# Substitutions in a nanobody directed at a DUF2147 protein

The target was a DUF2147 domain-containing protein from Bacteroidota.

Target sequence: MYKVLFSFLLMLVSMAGFSQNTKDPIIGKWTDDAQDRTIEFVAQGDHFNAVILKAKDGSLVGKTQISGLQKNGSDAYKNGTIYVIKQGKTASCTAKINGNNQLVITGKMGFFSKSQTWTRTK

Starting nanobody, numbered sequentially along its chain: QVQLVESGGGLVQVGGSLRLSCVVSGSTFSSSNVGWYRQAPGKRREMVADILPDGDKFYAGSVKGRFTISRDNAKKTSYLQMNNVKPEDTGVYYCRLRSRRSYWGQGTQVTVSS

Computed backbone of the complex, before any changes:
């Protein structure tokens, strides 16, 4: 609670005038229990990427699952690339956050599309 | 400033081969994604291939098995080898560097003739 805020205020004085409260709702960890998979979104400039933190196939851990998502309104994202790692293929993707804790990622390959729902985790 | 310069485009016969190059200057290359995209007249720009910093390669389904993306980090260059080209491969080919921002080249025309 307040104890952490007091410590970090003193450490960030030189950056306070630059600091933005820009934590986008997509940033953080999301899990798909059906796949036993956890991904973490992080910012890279004006884009968001997701790295695999947990997967049934441990060789996938550390690989990029999604790159290049861009903000498209307050709770939507466009122009992403999803990697189908084992097939060496890509698909375009969009994403939408519903409420605080549900992320729907929709991948498209031609006229085919598939959506996956992810739940926010710690 | 970051510059991306594509080269190697031109006229190629159906079933032929062509190699495109993208030389990058003014940016960190080895830690960036490099992608190739194409745009045919009247169509949206579409992704063709992407190569990640770890060397992993990914392709659109329409080109997988025919095109090969590669990179040479020492030369800050990406290559797109296009084999067994088809009429639908005609378009302007762009490279894209994703670092802290996206950067695009100006494109190189590929025309596949029968």

Every structure and outcome described here reflects a computed view of the interface rather than a laboratory measurement.

## K57Q+F58Q

In the binder's CDR2, Lys57 grazed target Gly88, while Phe58 lay against target Tyr83, Ile85, Gly88, Lys89 and Thr90. When K57Q+F58Q was introduced, the predicted complex was far weaker, and the starting sequence remained the working design. No reliable binding arrangement emerged. Losing the aromatic ring was a plausible cause, although the substitutions were not separated.

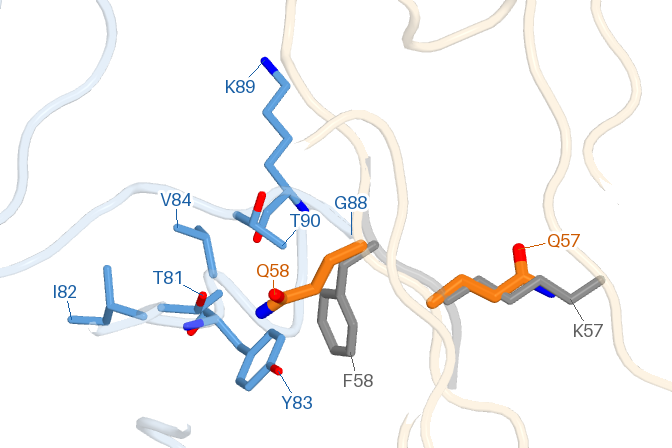
F58Q+K57Q overlaid on the earlier pose near target Tyr83, Gly88 and Thr90, with old side chains gray, new ones orange and target residues blue. Here and below, any dashes link polar atoms that lie close in one sampled model; the text follows the consensus of the predictions, so the two can differ.

## D56W+R96N

Binder Asp56 (CDR2) formed a salt bridge with target Lys63, and binder Arg96 (CDR3) brushed target His47. Bearing D56W+R96N, the binder was predicted to bind far less strongly. The candidate could not be placed reliably, perhaps partly because a bulky, neutral indole cannot replace a charge pair.

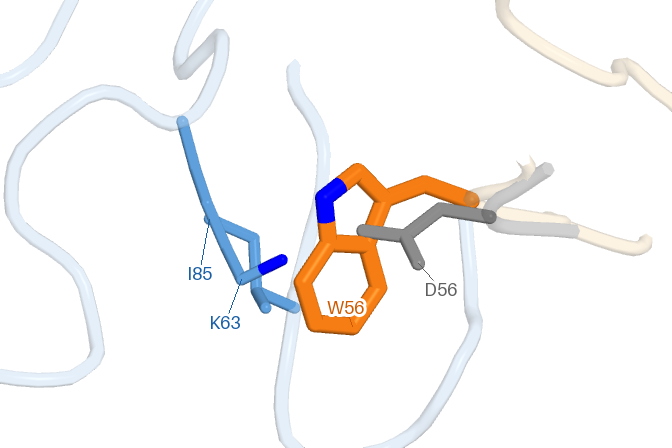
D56W overlaid on the earlier pose beside target Lys63 and Ile85.

## Y59S+R96H

Binder Tyr59 (CDR2) formed backbone-to-backbone hydrogen bonds with target Gly88 and Thr90, whereas binder Arg96 only just reached target His47. Assuming the binder acquired Y59S+R96H, the complex was expected to be far more stable, and this candidate became the working design.

Ser59 kept the backbone bonds, which need no ring, and His96 made no persistent contact. Binder Arg98 gained contact with target Gly68 but lost its hydrogen bond to target Tyr83, and binder Arg100 settled against target Gly45. CDR3 may have fitted better, but neither substitution could be credited alone.

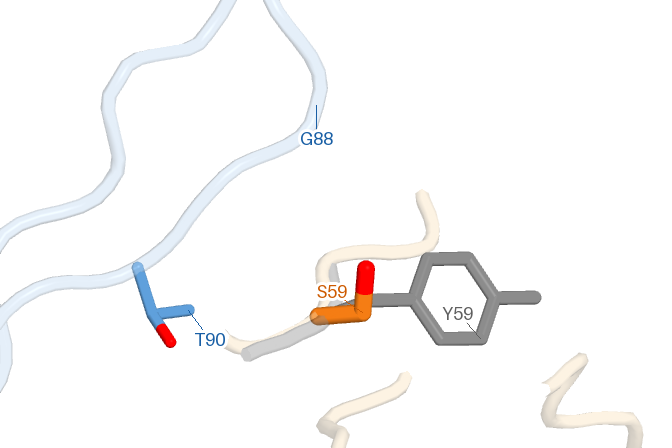
Y59S beside target Gly88 and Thr90.

## S102Y

Binder Ser102 (CDR3) now lay at the fringe of target His47. S102Y likely made the nanobody, as modelled, a far looser binder than the working design. Tyr102 rested on target His47 and hydrogen-bonded to the backbone of target Gly68, while binder Arg98 lost its packing against both and regained its bond to target Tyr83. The ring apparently competed with Arg98 for this surface.

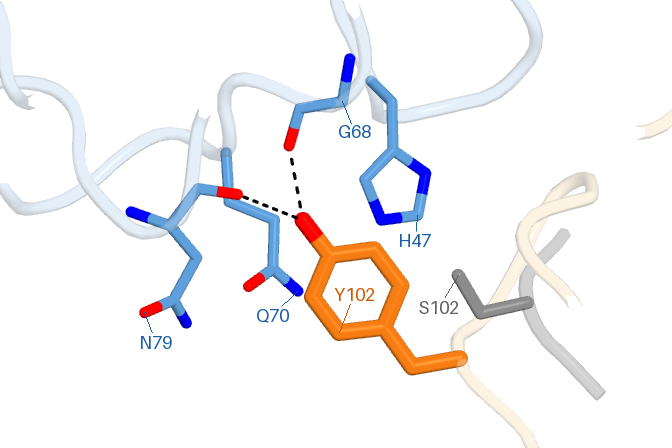
S102Y beside target His47 and Gly68.

## F58L+S99N

Binder Phe58 covered the target patch between Tyr83 and Thr90, and binder Ser99 (CDR3) hydrogen-bonded through its backbone to target Gln44. When F58L+S99N was introduced, the computed complex was far weaker. Its geometry was uncertain, and either reduced packing or a disturbed CDR3 could have been responsible.

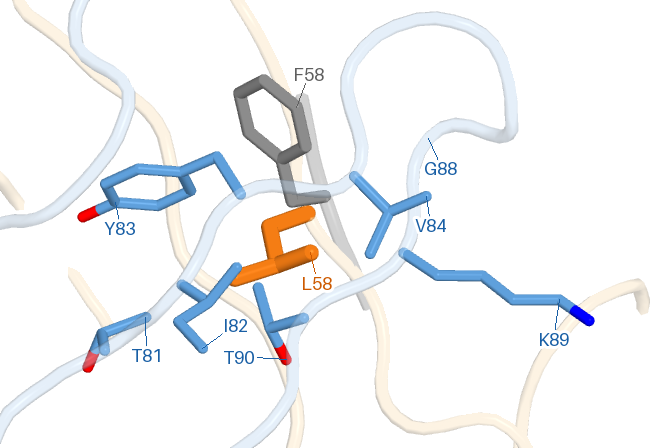
F58L overlaid on the earlier pose near target Tyr83, Gly88 and Thr90.

## N33T+F58D

Binder Asn33 (CDR1) hydrogen-bonded to target Tyr83, part of the patch beneath binder Phe58. Bearing N33T+F58D, the binder was expected to bind far less strongly. No dependable pose resulted. Threonine may have missed the hydrogen bond, and burying aspartate would probably have been costly.

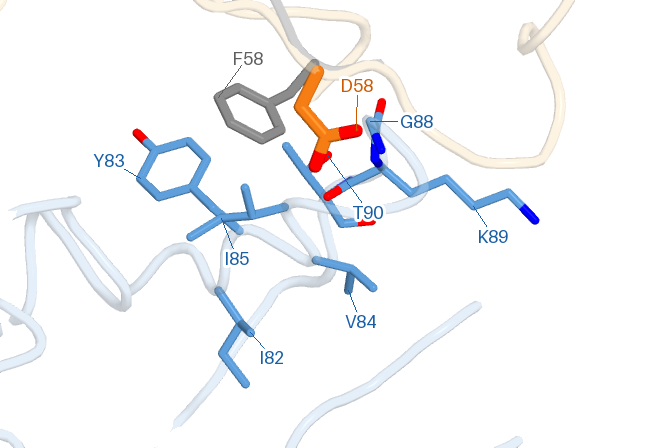
F58D overlaid on the earlier pose near target Tyr83, Ile85 and Lys89.

## F58S

This substitution removed only the binder's ring over target Tyr83, Ile85 and Gly88 to Thr90. Assuming the binder acquired F58S, the complex was predicted to be far less stable. The candidate found no convincing position, presumably because serine was too small and polar to cover the patch.

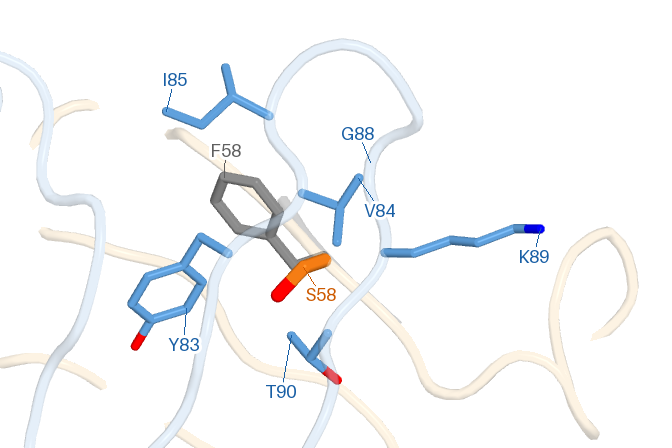
F58S overlaid on the earlier pose near target Tyr83, Ile85 and Thr90.

## F58L

Alone, F58L kept a hydrophobic side chain where binder Phe58 had met the target's Tyr83 patch. It likely made the nanobody a far looser binder, according to the prediction. Again no trustworthy arrangement appeared, suggesting that the site needed a broad, flat ring as well as hydrophobicity.

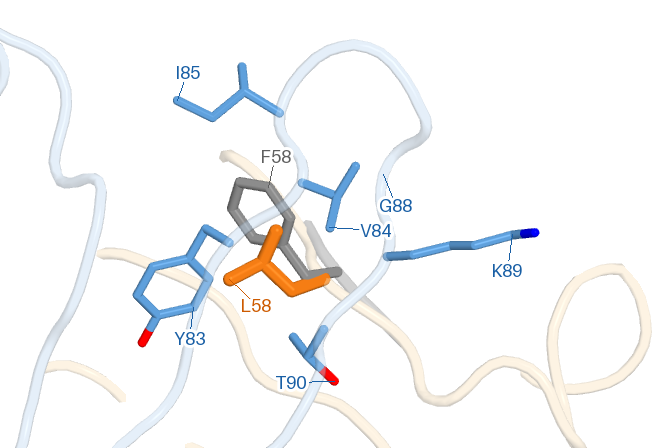
F58L overlaid on the earlier pose near target Tyr83, Ile85 and Gly88.

## F58K+R98V

Binder Phe58 occupied the same patch, while binder Arg98 leaned on target His47 and Gly68 and hydrogen-bonded to target Ser67. When F58K+R98V was introduced, the modelled complex was far weaker. Its contacts could not be assigned. Loss of the ring could have sufficed, leaving valine's effect unknown.

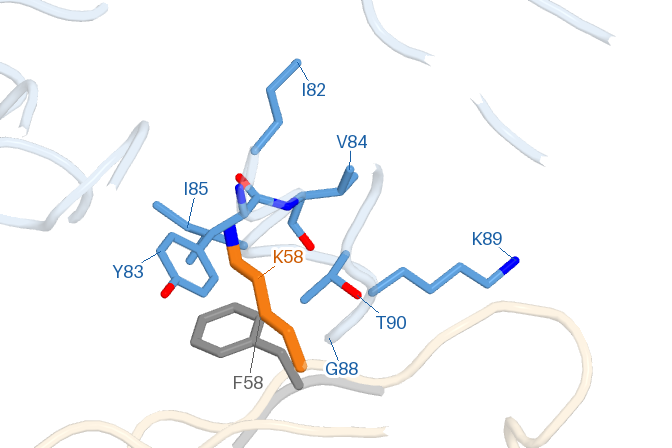
F58K overlaid on the earlier pose near target Tyr83, Ile85 and Lys89.

## N33H+S59Y

Binder Asn33 bonded to target Tyr83, and binder Ser59 paired with the backbone of target Gly88 and Thr90. Bearing N33H+S59Y, the binder was predicted to bind less strongly. His33 merely skimmed target Thr64, Ser67 and Tyr83, and binder Tyr59 retained only the bond to target Gly88. Either lost hydrogen bond might have mattered.

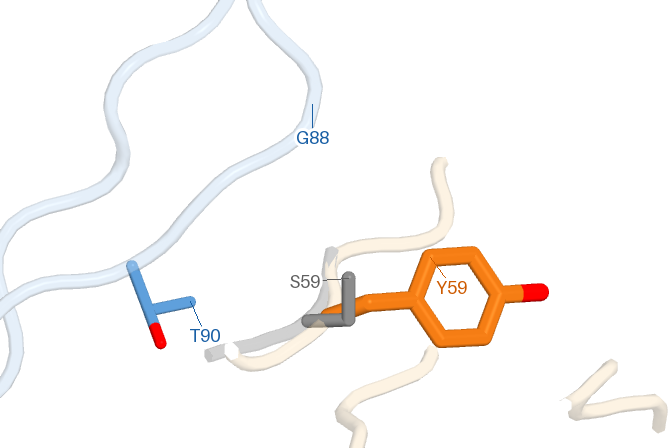
S59Y beside target Gly88 and Thr90.

## R98L+R100A

Binder Arg98 contacted target His47, Ser67 and Gly68, while binder Arg100 lay against target Gly45 and paired with the backbone of target Asp46. Assuming the binder acquired R98L+R100A, the complex was expected to be more stable, and both substitutions entered the working design.

Leu98 packed against target His47 and Ser67, Ala100 preserved the binder's backbone pairing, and binder Asn33 gained a hydrogen bond to target Ser67. Shorter, uncharged side chains may have supplied the useful contacts at a lower cost in desolvation and flexibility.

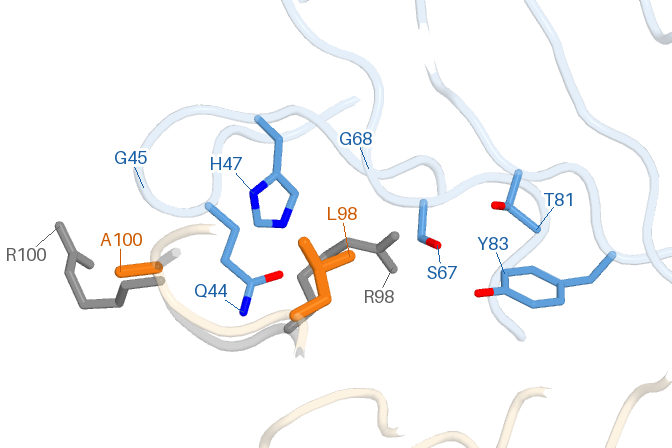
R98L+R100A near target Gly45, His47 and Ser67.

## D50Y+K57T

Binder Asp50 (CDR2) both rested against and hydrogen-bonded to target Tyr83, whereas binder Lys57 hardly met target Gly88. D50Y+K57T likely made the nanobody, as computed, a far looser binder than the working design. The pose became unreliable, possibly because the larger Tyr50 crowded target Tyr83.

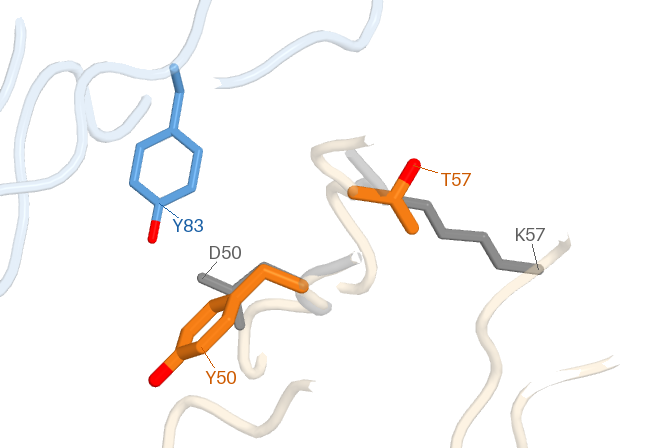
D50Y+K57T overlaid on the earlier pose beside target Tyr83.

## S99T

Binder Ser99 now made only glancing contact with target Gln44 and His47. When S99T was introduced, the predicted complex was far weaker. The Thr99 backbone bonded to target Gln44, but binder Asn33 lost its hydrogen bonds to target Ser67 and Tyr83. The branched side chain may have shifted how the loops sat.

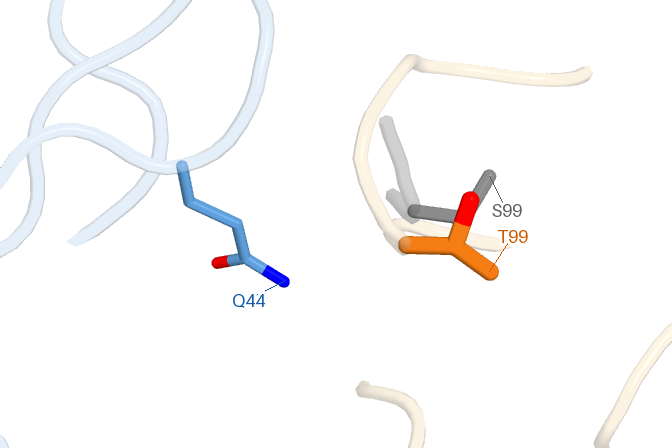
S99T beside target Gln44.

## H96R

Binder His96 had no lasting contact with the target. Bearing H96R, which restored the original residue, the binder was predicted to bind more strongly, and the substitution was kept. Arg96 also lacked a persistent partner, so the contacts did not explain the gain. The result hinted that Y59S had driven the earlier improvement, although CDR3 had since changed.

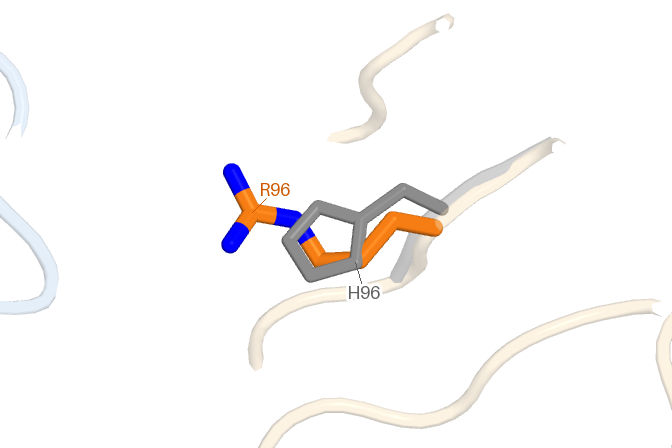
H96R, with no target residue near enough to be drawn.

## L98K

Binder Leu98 rested against target His47. Assuming the binder acquired L98K, the complex was expected to be far less stable. Lys98 instead hydrogen-bonded to target Ser67 and Thr81, binder Ser102 bonded to target His47, and binder Ser99 lost its backbone bond to target Gln44. The new polar contacts apparently could not replace the packing that both leucine and arginine had provided.

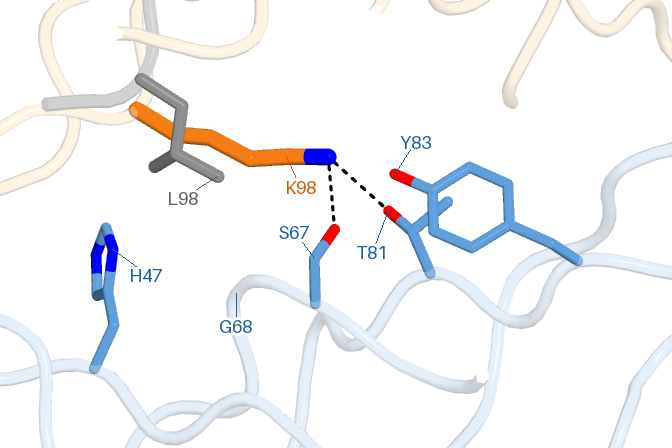
L98K near target His47, Ser67 and Thr81.

## S59Q+S99H

The binder's backbone bonded to target Gly88 and Thr90 at Ser59, and to target Gln44 at Ser99. S59Q+S99H likely made the nanobody, as modelled, a looser binder than the working design. Gln59 kept its bonds, but His99 only brushed target Gln44 and His47, making position 99 the more probable cause.

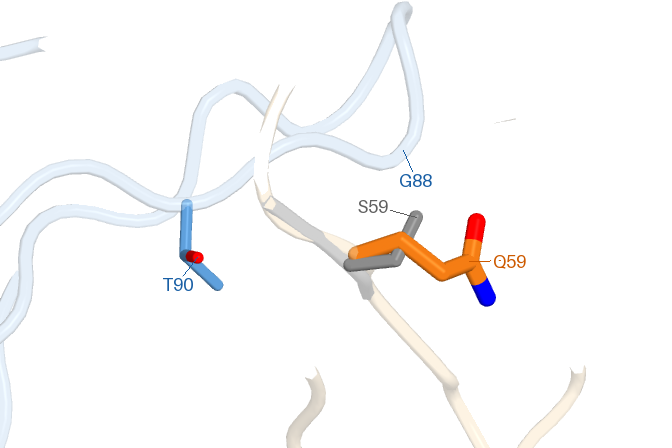
S59Q beside target Gly88 and Thr90.

## N33D

Binder Asn33 hydrogen-bonded to target Tyr83. When N33D was introduced, the computed complex was far weaker. No credible arrangement remained. Aspartate matches asparagine in size, so the likely cause was the missing amide donor or an added negative charge near binder Asp50.

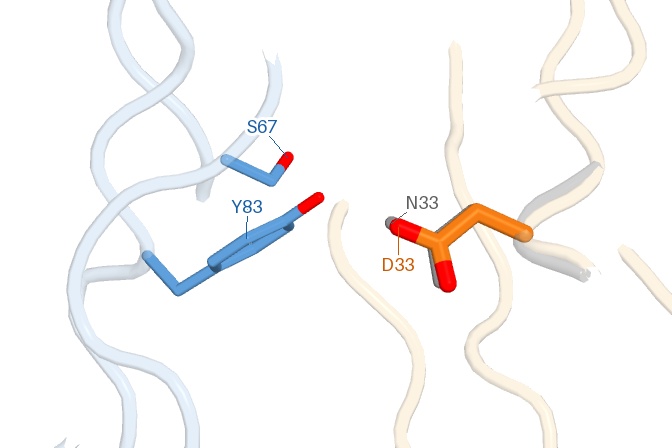
N33D overlaid on the earlier pose near target Ser67 and Tyr83.

## D56N+K57N

Binder Asp56 formed its salt bridge with target Lys63, and binder Lys57 lightly met target Gly88. Bearing D56N+K57N, the binder was predicted to bind far less strongly. Each asparagine only grazed the former partner, pointing to the lost charge pair without isolating it.

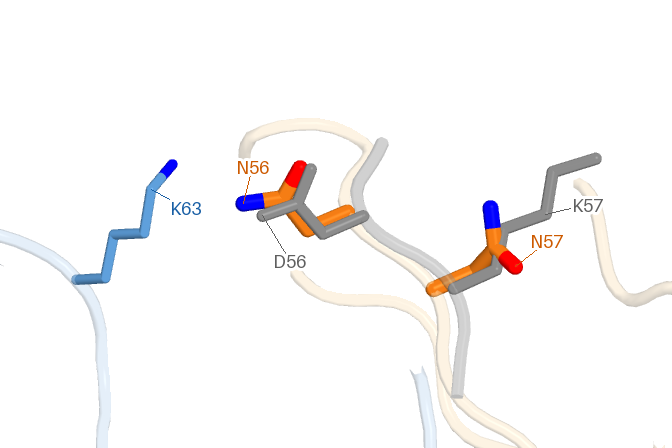
D56N+K57N beside target Lys63.

## L52H+A100S

Binder Leu52 (CDR2) lay against target Tyr83, and binder Ala100 paired with the backbone of target Asp46. Assuming the binder acquired L52H+A100S, the complex was expected to be far less stable. His52 kept the packing and added a hydrogen bond to target Tyr83, and binder Leu98 gained contact with target Ser67 and Gly68. Binder Ser100, however, lost the backbone pairing. That loss, or the burial of a polar histidine, may have outweighed the gains.

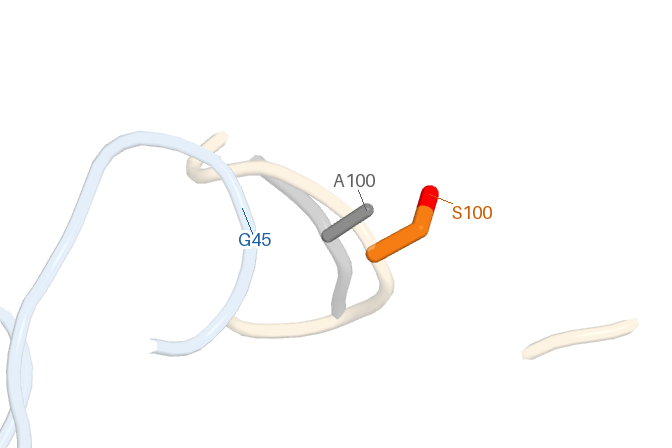
A100S beside target Gly45.

## Y59S+R98L+R100A

The best design was the one obtained with H96R. It differed from the start by Y59S+R98L+R100A and was predicted to bind far more strongly, through a confidently modelled interface.

Final sequence: QVQLVESGGGLVQVGGSLRLSCVVSGSTFSSSNVGWYRQAPGKRREMVADILPDGDKFSAGSVKGRFTISRDNAKKTSYLQMNNVKPEDTGVYYCRLLSARSYWGQGTQVTVSS

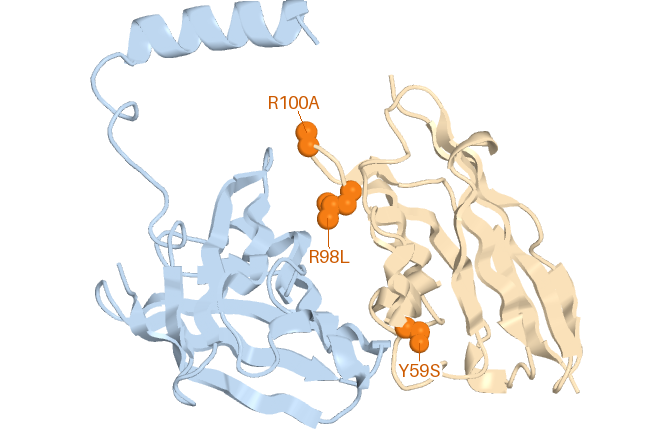
The whole final complex, with the target pale blue, the binder pale orange and side chains that differ from the start as orange spheres.

The predictions favored a binder built around target Tyr83. Binder Phe58 supplied an aromatic face that no tested replacement matched, supported by a neutral amide at Asn33, a small acid at Asp50 and a hydrophobe at Leu52. Binder Asp56 paired with target Lys63, and framework Met47, never varied, lay against target Thr81 and Thr90. The evidence for positions 50, 52 and 56 came only from paired substitutions.

Where the binder's backbone made the hydrogen bonds, the predictions favored small side chains: Ser59, Ser99 and Ala100. They also preferred binder Leu98 against target His47, and arginine over histidine at position 96. They disfavored aspartate at 33, lysine at 98, branching at 99 and tyrosine at 102, and repeatedly penalized candidates that gained new hydrogen bonds at the expense of existing contacts.